Mutating a minibinder against the transcriptional regulator PuuR

The target is PuuR, a bacterial cupin domain-containing helix-turn-helix transcriptional regulator.

Target sequence: MKIGERLKRLRMINSLTQEELANRADLTKGYISQLENDATSPSIATLKDILDVFGVSMQEFFSDPIGEDVVYGKDARVQPSADDAAVMVELLVPGAQNREMDPALVTLAPGEEMDEQNFHEGEEFGFVLLGRIQLRLDDKVYTLKKDECFYFTSDKRHTVKNIGKGPAKILWVVTPPTFDY

Starting binder sequence: REYVKADFPFYDDNGNSVTESYLLERISGNRWAFTKMINGRRILFIFVQDDSGELLLESFERLR

Predicted starting complex, target first:
Amino acid sequence: MKIGERLKRLRMINSLTQEELANRADLTKGYISQLENDATSPSIATLKDILDVFGVSMQEFFSDPIGEDVVYGKDARVQPSADDAAVMVELLVPGAQNREMDPALVTLAPGEEMDEQNFHEGEEFGFVLLGRIQLRLDDKVYTLKKDECFYFTSDKRHTVKNIGKGPAKILWVVTPPTFDY
Amino acid sequence: REYVKADFPFYDDNGNSVTESYLLERISGNRWAFTKMINGRRILFIFVQDDSGELLLESFERLR
Repeated sequence: MKIGERLKRLRMINSLTQEELANRADLTKGYISQLENDATSPSIATLKDILDVFGVSMQEFFSDPIGEDVVYGKDARVQPSADDAAVMVELLVPGAQNREMDPALVTLAPGEEMDEQNFHEGEEFGFVLLGRIQLRLDDKVYTLKKDECFYFTSDKRHTVKNIGKGPAKILWVVTPPTFDY
Repeated sequence: REYVKADFPFYDDNGNSVTESYLLERISGNRWAFTKMINGRRILFIFVQDDSGELLLESFERLR
């Protein structure tokens, strides 16, 4: 597993910008950006300084949390981006960085489309809970309605659009735990 | 097999900061690895050594 996306996820869960994290960790915004894109790697000492900003131990960062709940209610959900009212992503299992799966609930307003995602290693699964969607995988287009699902390996560019007149809702699971938003 | 010794800060079960020495095994070129049990999971750590000799954590993998 790479370090960059895990650090980015922790920053977003804590509602920090790259500049805010950099200031608290006595680093630069440019260095944080390089870490998050895997353009550079941190020393253990630097990693510890960053994790201290989040209140996360080295043990917690590298392992599954001890005593984590089995059941996650609505109050446990995390919304990493509050700035996009048309596309809402709710992380169902906060702290998934130590697991194999990253489950999210995606809600799209009518006519809205997620940003196109570039390919990466992994697998993605979605189940349509509500509405109708259009899935684009590279040059191929598929339509799905309530109770239908999709599966693909993440080596394809992909996007999803709500083609219905009401909201669309998708249970979306990504492996490794690097949900795109 | 080639090894390099490195010191790493960790926390013990009481939350005290502890620096422990580890032997990292070269796996390729400038890359080194070691394994540690953390909370019942075996974790493989992969480091890249830069030109100054500093070890930078490139990736990790949870093993069984």

All structures and outcomes here are computed rather than measured, so real binding may differ.

The first step is Pro9Val + Leu57Phe. The binder's Pro9, in strand 1, lies against target Ile44 and Lys48, while its Leu57, in strand 5, sits among target Ile3, Ile44 and Phe62 and pairs its backbone with Pro42. Together the mutations are predicted to impair binding severely, and both are dropped. The binder cannot be placed reliably, so crowding by the larger phenylalanine is only a guess.

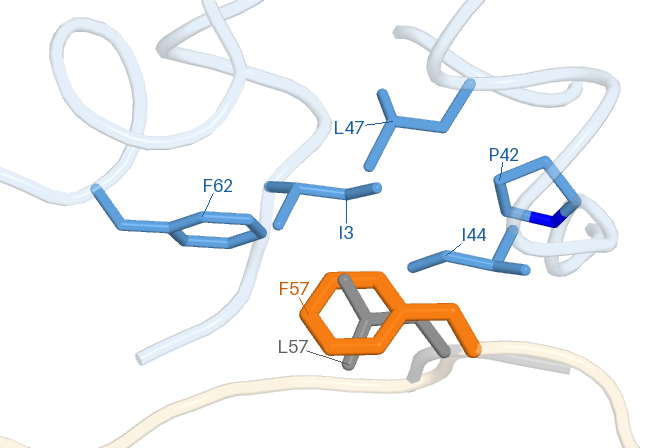
Leu57Phe beside target Ile3, Pro42, Ile44 and Phe62, with the old side chain gray, the new one orange and target residues blue. These views use one predicted model apiece and draw its polar contacts as dashes; some don't hold up in repeat predictions, and the text doesn't count them.

Next comes Asn39Leu + Phe60Asp. Loop residue Asn39 hydrogen-bonds to target Ser63, and Phe60, in strand 5, rests on target Met1, Ile3, Arg6 and Phe62. This variant is predicted to bind worse and is set aside. Leu39 cannot make the hydrogen bond, and Asp60 trades most of the ring's packing for a salt bridge to target Arg6, apparently too little to offset the combined losses.

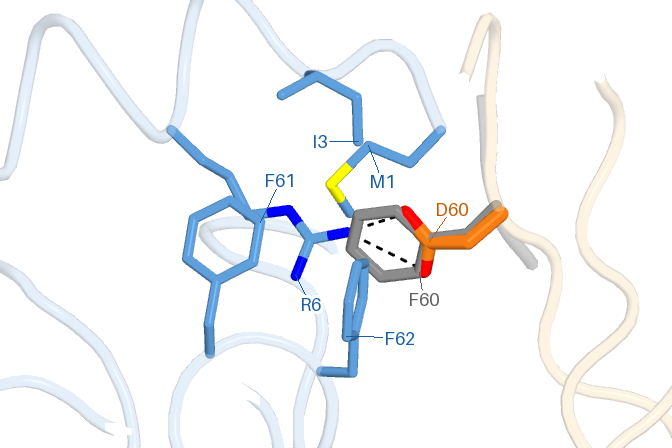
Phe60Asp with target Met1, Ile3, Arg6 and Phe62.

Leu55Asn changes a strand 5 residue that only grazes target Ser43 and Ile44. Predicted binding is essentially unchanged, so the starting design stays. Asn55 is equally peripheral, which probably explains the tolerance, although nearby contacts shuffle.

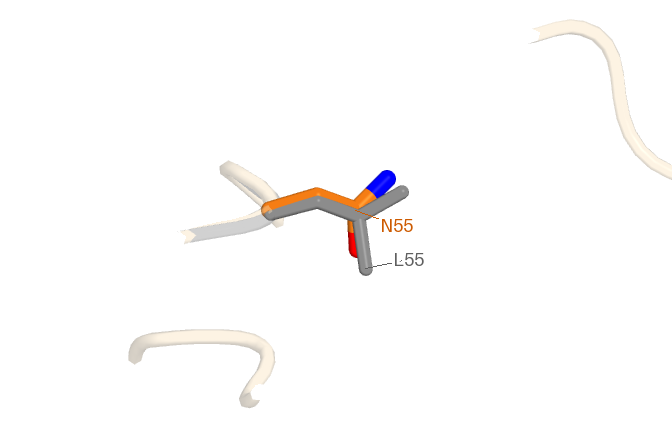
Leu55Asn, with no target residue near enough to be drawn.

Phe10Tyr adds a hydroxyl to a loop residue that brushes target Met58 and Gln59. The variant is predicted to bind about as well as before and is not kept. Tyr10 merely skims target Lys48, suggesting that neither ring engages the surface much.

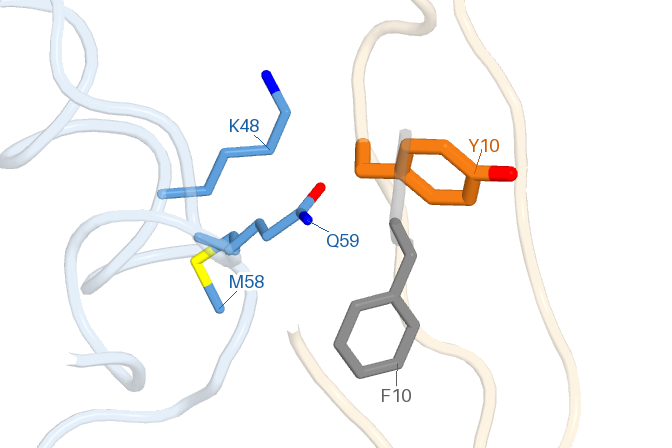
Phe10Tyr near target Lys48, Met58 and Gln59.

Arg62Gln neutralizes a strand 5 residue that touches target Met1 and Asn98 and lies near the like charge of target Arg6. There is no clear change in predicted binding, and the arginine stays. Gln62 makes no lasting contact, so relief from repulsion may be cancelled by lost packing. Elsewhere, the binder's Phe10 picks up target Ile44.

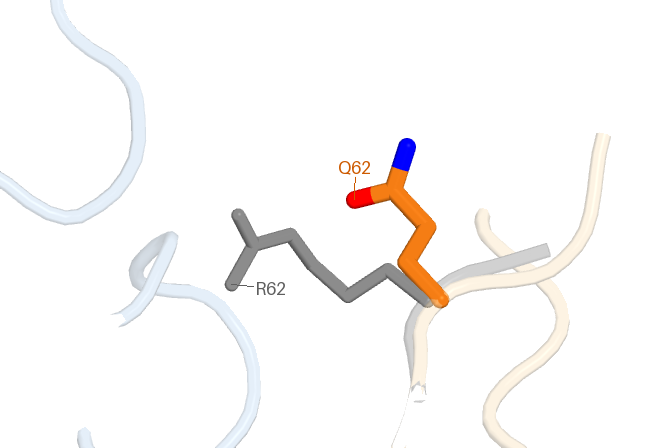
Arg62Gln, with the old binder overlaid on the new pose and no target residue close enough to show.

In Phe8Arg + Tyr11His, both outgoing residues are aromatic. Phe8, in strand 1, leans on target Ile44, while loop residue Tyr11 packs against target Lys48 and hydrogen-bonds to it. The pair is predicted to bind far worse and is discarded. Arg8 hardly reaches Ile44, and His11 keeps the packing against Lys48 but loses that hydrogen bond. A charge plausibly suits the nonpolar Ile44 poorly, but either mutation could be responsible.

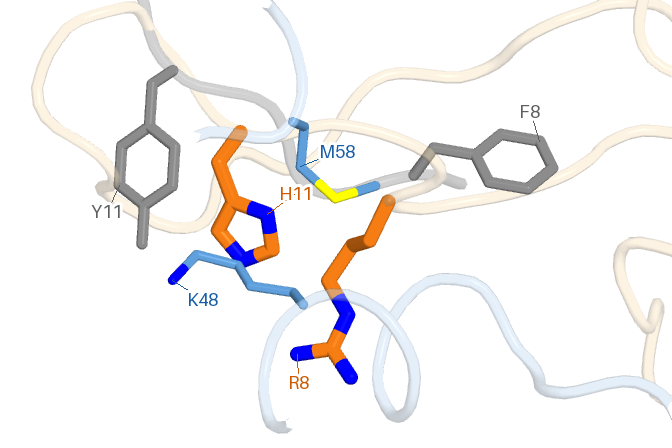
Phe8Arg + Tyr11His with target Lys48 and Met58, the old binder overlaid on the new pose.

Phe45Gly + Leu57Gln alters two binder residues that meet target Phe62, one from strand 4 and one from strand 5, with Leu57 also touching target Ile3 and Ile44. This step is predicted to impair binding heavily and is rejected. No dependable arrangement of the complex emerges. Removing a ring and adding a polar amide likely strips cover from the hydrophobic patch, and glycine may also weaken the strand.

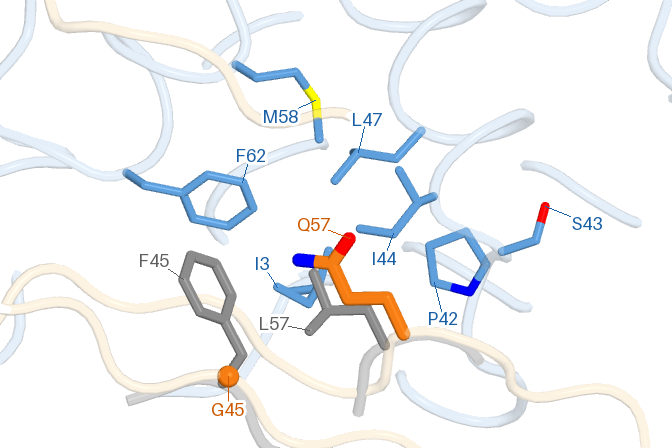
Phe45Gly + Leu57Gln laid onto the earlier design's pose, with target Ile3, Ile44, Met58 and Phe62.

Phe10Val + Glu58Tyr involves two marginal residues, Phe10 near target Met58 and Gln59, and strand 5's Glu58 near the target's N-terminus and Ser41. The result is predicted to bind worse, leaving the starting design in place. Val10 scarcely touches target Met58, while Tyr58 gains packing against target Lys2. These contacts do not explain the decline.

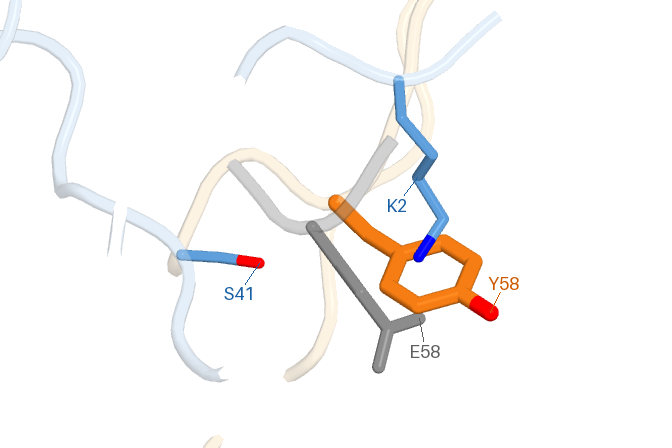
Glu58Tyr beside target Lys2 and Ser41.

Phe10Leu replaces the same loosely engaged ring with a branched aliphatic side chain. It is predicted to improve binding greatly, and this becomes the best design so far. Leu10 packs against target Ile44 and binder Ser17 meets target Lys48, although binder Asn39 loses its hold on target Ser63. Leucine may fit the edge of the hydrophobic patch better than either ring while reaching farther than valine. Touching Ile44 cannot be the whole reason, since Phe10 did so in the Arg62Gln variant without benefit.

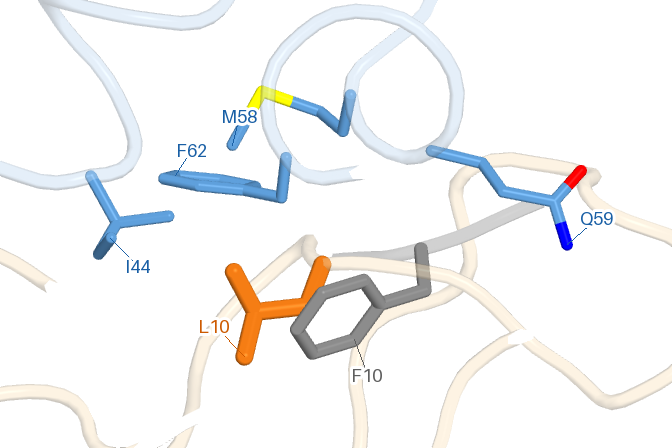
Phe10Leu with target Ile44, Met58, Gln59 and Phe62.

With Leu10 carried forward, the next step is Ile38Leu + Ser59Asp. Ile38, in strand 3, rests on target Gln59 and Ser63, and the binder's Ser59, in strand 5, brushes target Met1 and Ile3. The combination is predicted to bind much worse and is dropped. Asp59 hydrogen-bonds to the backbone of target Met1, but Leu38 is left almost out of contact. Position 38 may prefer a beta-branched residue, as strands often do, though the new charge could also be at fault.

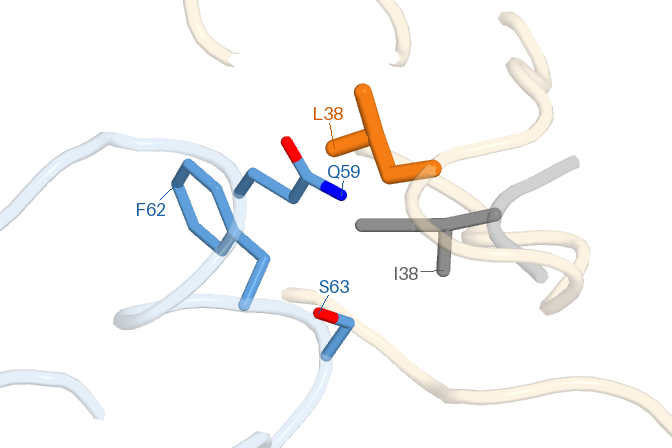
Ile38Leu near target Gln59, Phe62 and Ser63.

Phe60Ser + Arg62Lys returns to strand 5, where Phe60 covers target Met1, Ile3, Arg6 and Phe62, and the binder's Arg62 now also hydrogen-bonds to the backbones of target Phe62 and Asn98. These mutations are predicted to impair binding sharply, and neither is kept. Lys62 forms a salt bridge with target Asp64, while Ser60 retains the backbone pairing with target Met1 but packs only against target Phe62. As with Asp60, the missing ring is a likely cause, though it is not tested alone.

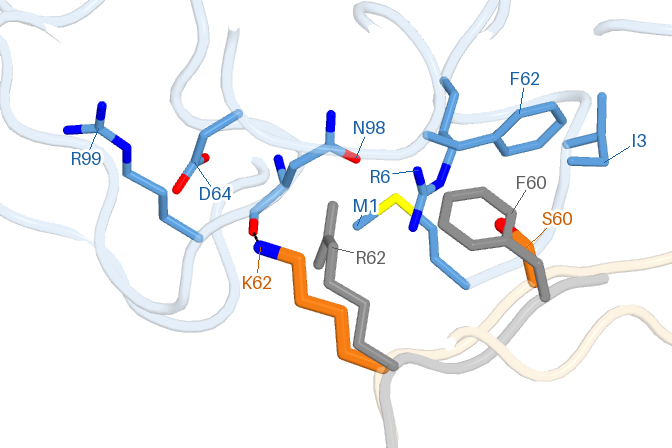
Phe60Ser + Arg62Lys with target Met1, Ile3, Arg6, Phe62, Asp64 and Asn98.

Tyr11Gln changes the loop tyrosine, which in the best design so far lies across target Met58 and Gln59. The variant is predicted to bind far worse, so tyrosine stays. Gln11 touches target Ser57 and makes a backbone hydrogen bond to target Gln59, while the binder's Leu10 comes off target Ile44. The ring probably provides a broad packing surface and helps position the loop.

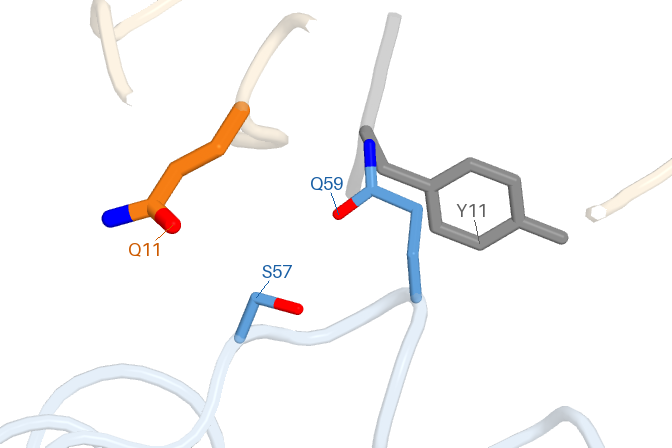
Tyr11Gln beside target Ser57 and Gln59, with the old binder overlaid on the new pose.

Ile38Val + Arg62Tyr shortens the residue on target Gln59 and Ser63 and replaces the arginine near target Met1, Arg6 and Asn98. This pair is predicted to improve binding, and both mutations join Leu10 in the best design so far. Val38, still beta-branched, keeps its partners and adds target Phe62. Tyr62 packs against target Met1, Ser63 and Asp64, and hydrogen-bonds to target Arg6 and the backbones of Phe62 and Ser63. The binder's Asn39 also regains its bond to Ser63. Turning a repulsion into a hydrogen bond while still covering the surface is an appealing explanation, but the credit cannot be divided between the mutations.

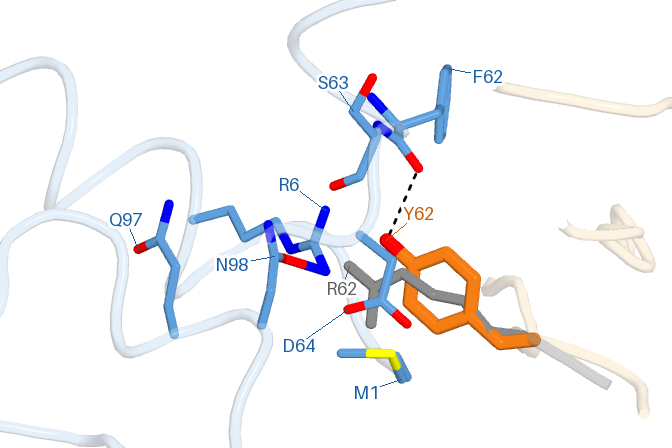
Arg62Tyr with target Met1, Arg6, Phe62, Ser63 and Asp64.

Phe34Leu + Asn39Ser pairs a strand 3 residue that has no lasting target contact with the asparagine bonded to target Ser63. Predicted binding stays about level, and the mutations are not adopted. Ser39 preserves the hydrogen bond, so another small polar residue seems adequate. The binder's Leu10 loses target Ile44 without evident cost, another caution against overrating that contact.

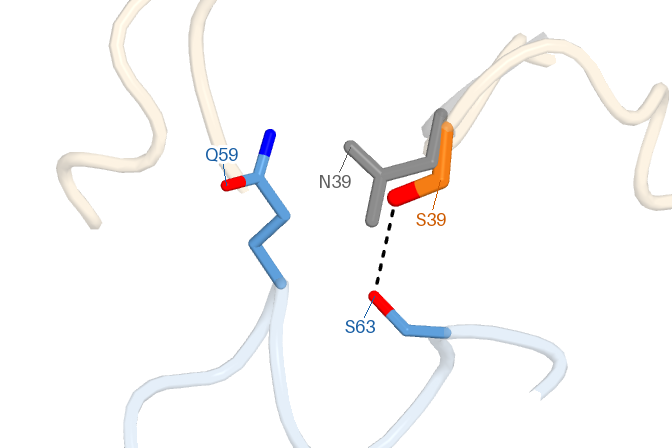
Asn39Ser near target Gln59 and Ser63.

Tyr11Lys puts a long, charged side chain in place of the ring on target Met58 and Gln59. It is predicted to impair binding and is left behind. Much like glutamine, Lys11 shifts to target Ser57 and makes a backbone hydrogen bond to Gln59, as binder Leu10 moves from target Ile44 to Gln59. A flexible polar chain again seems a poor substitute for the ring.

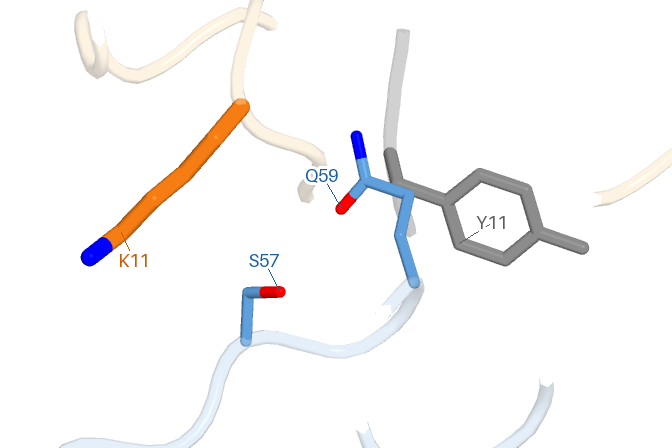
Tyr11Lys beside target Ser57 and Gln59, with the old binder overlaid on the new pose.

Tyr11Lys + Arg41Val combines that loop mutation with one in strand 4, where Arg41 forms a salt bridge to target Asp64. The variant is predicted to bind worse and is not retained. Lys11 behaves as before, Val41 packs against Asp64, and the binder's Arg64 takes over the salt bridge. Binder Val38 also loses target Phe62 and Ser63. Since Tyr11Lys alone is already unfavorable, this says little about Arg41Val.

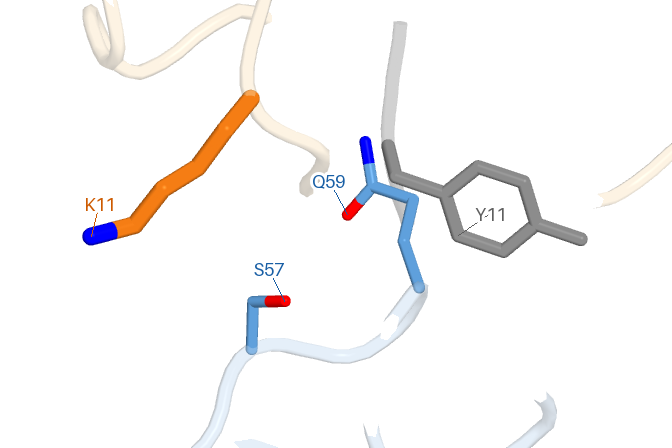
Tyr11Lys in the double mutant, with target Ser57 and Gln59 and the old binder overlaid on the new pose.

The best design overall carries Phe10Leu + Ile38Val + Arg62Tyr. It is predicted to bind far better than the starting design, and its interface is modelled with confidence.

Final binder sequence: REYVKADFPLYDDNGNSVTESYLLERISGNRWAFTKMVNGRRILFIFVQDDSGELLLESFEYLR

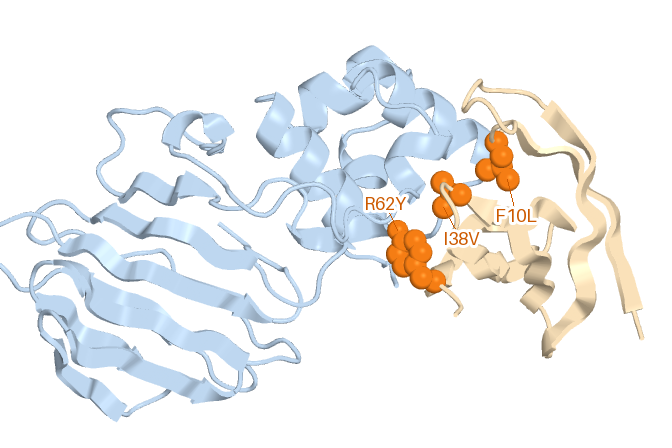
The whole final complex, with the target pale blue, the binder pale orange and the side chains that differ from the start as orange spheres.

The predictions favor a binder that covers the target's Ile3, Ile44 and Phe62 with nonpolar side chains, supplied here by Phe8, Pro9, Ile43, Phe45, Phe47, Leu57 and Phe60, while strand 5 pairs its backbone with target Met1 and Pro42. In the binder's loop they favor leucine at position 10, the clearest single gain, and tyrosine at 11 over target Met58 and Gln59. Valine at binder position 38 and tyrosine at 62 are favored as a pair, the tyrosine offering both packing and a neutral partner for target Arg6. At the rim, a small polar residue at binder position 39 serves target Ser63, and binder Arg41 meets target Asp64, though neither contact is shown to be essential.

The predictions argue against flexible polar replacements for the binder's Tyr11. Less directly, because the evidence comes from paired mutations, they also discourage removing its rings at positions 8, 45 and 60, replacing Leu57 with a bulkier or polar residue, and putting leucine at 38. In these variants, a new salt bridge or hydrogen bond does not appear to make up for lost packing.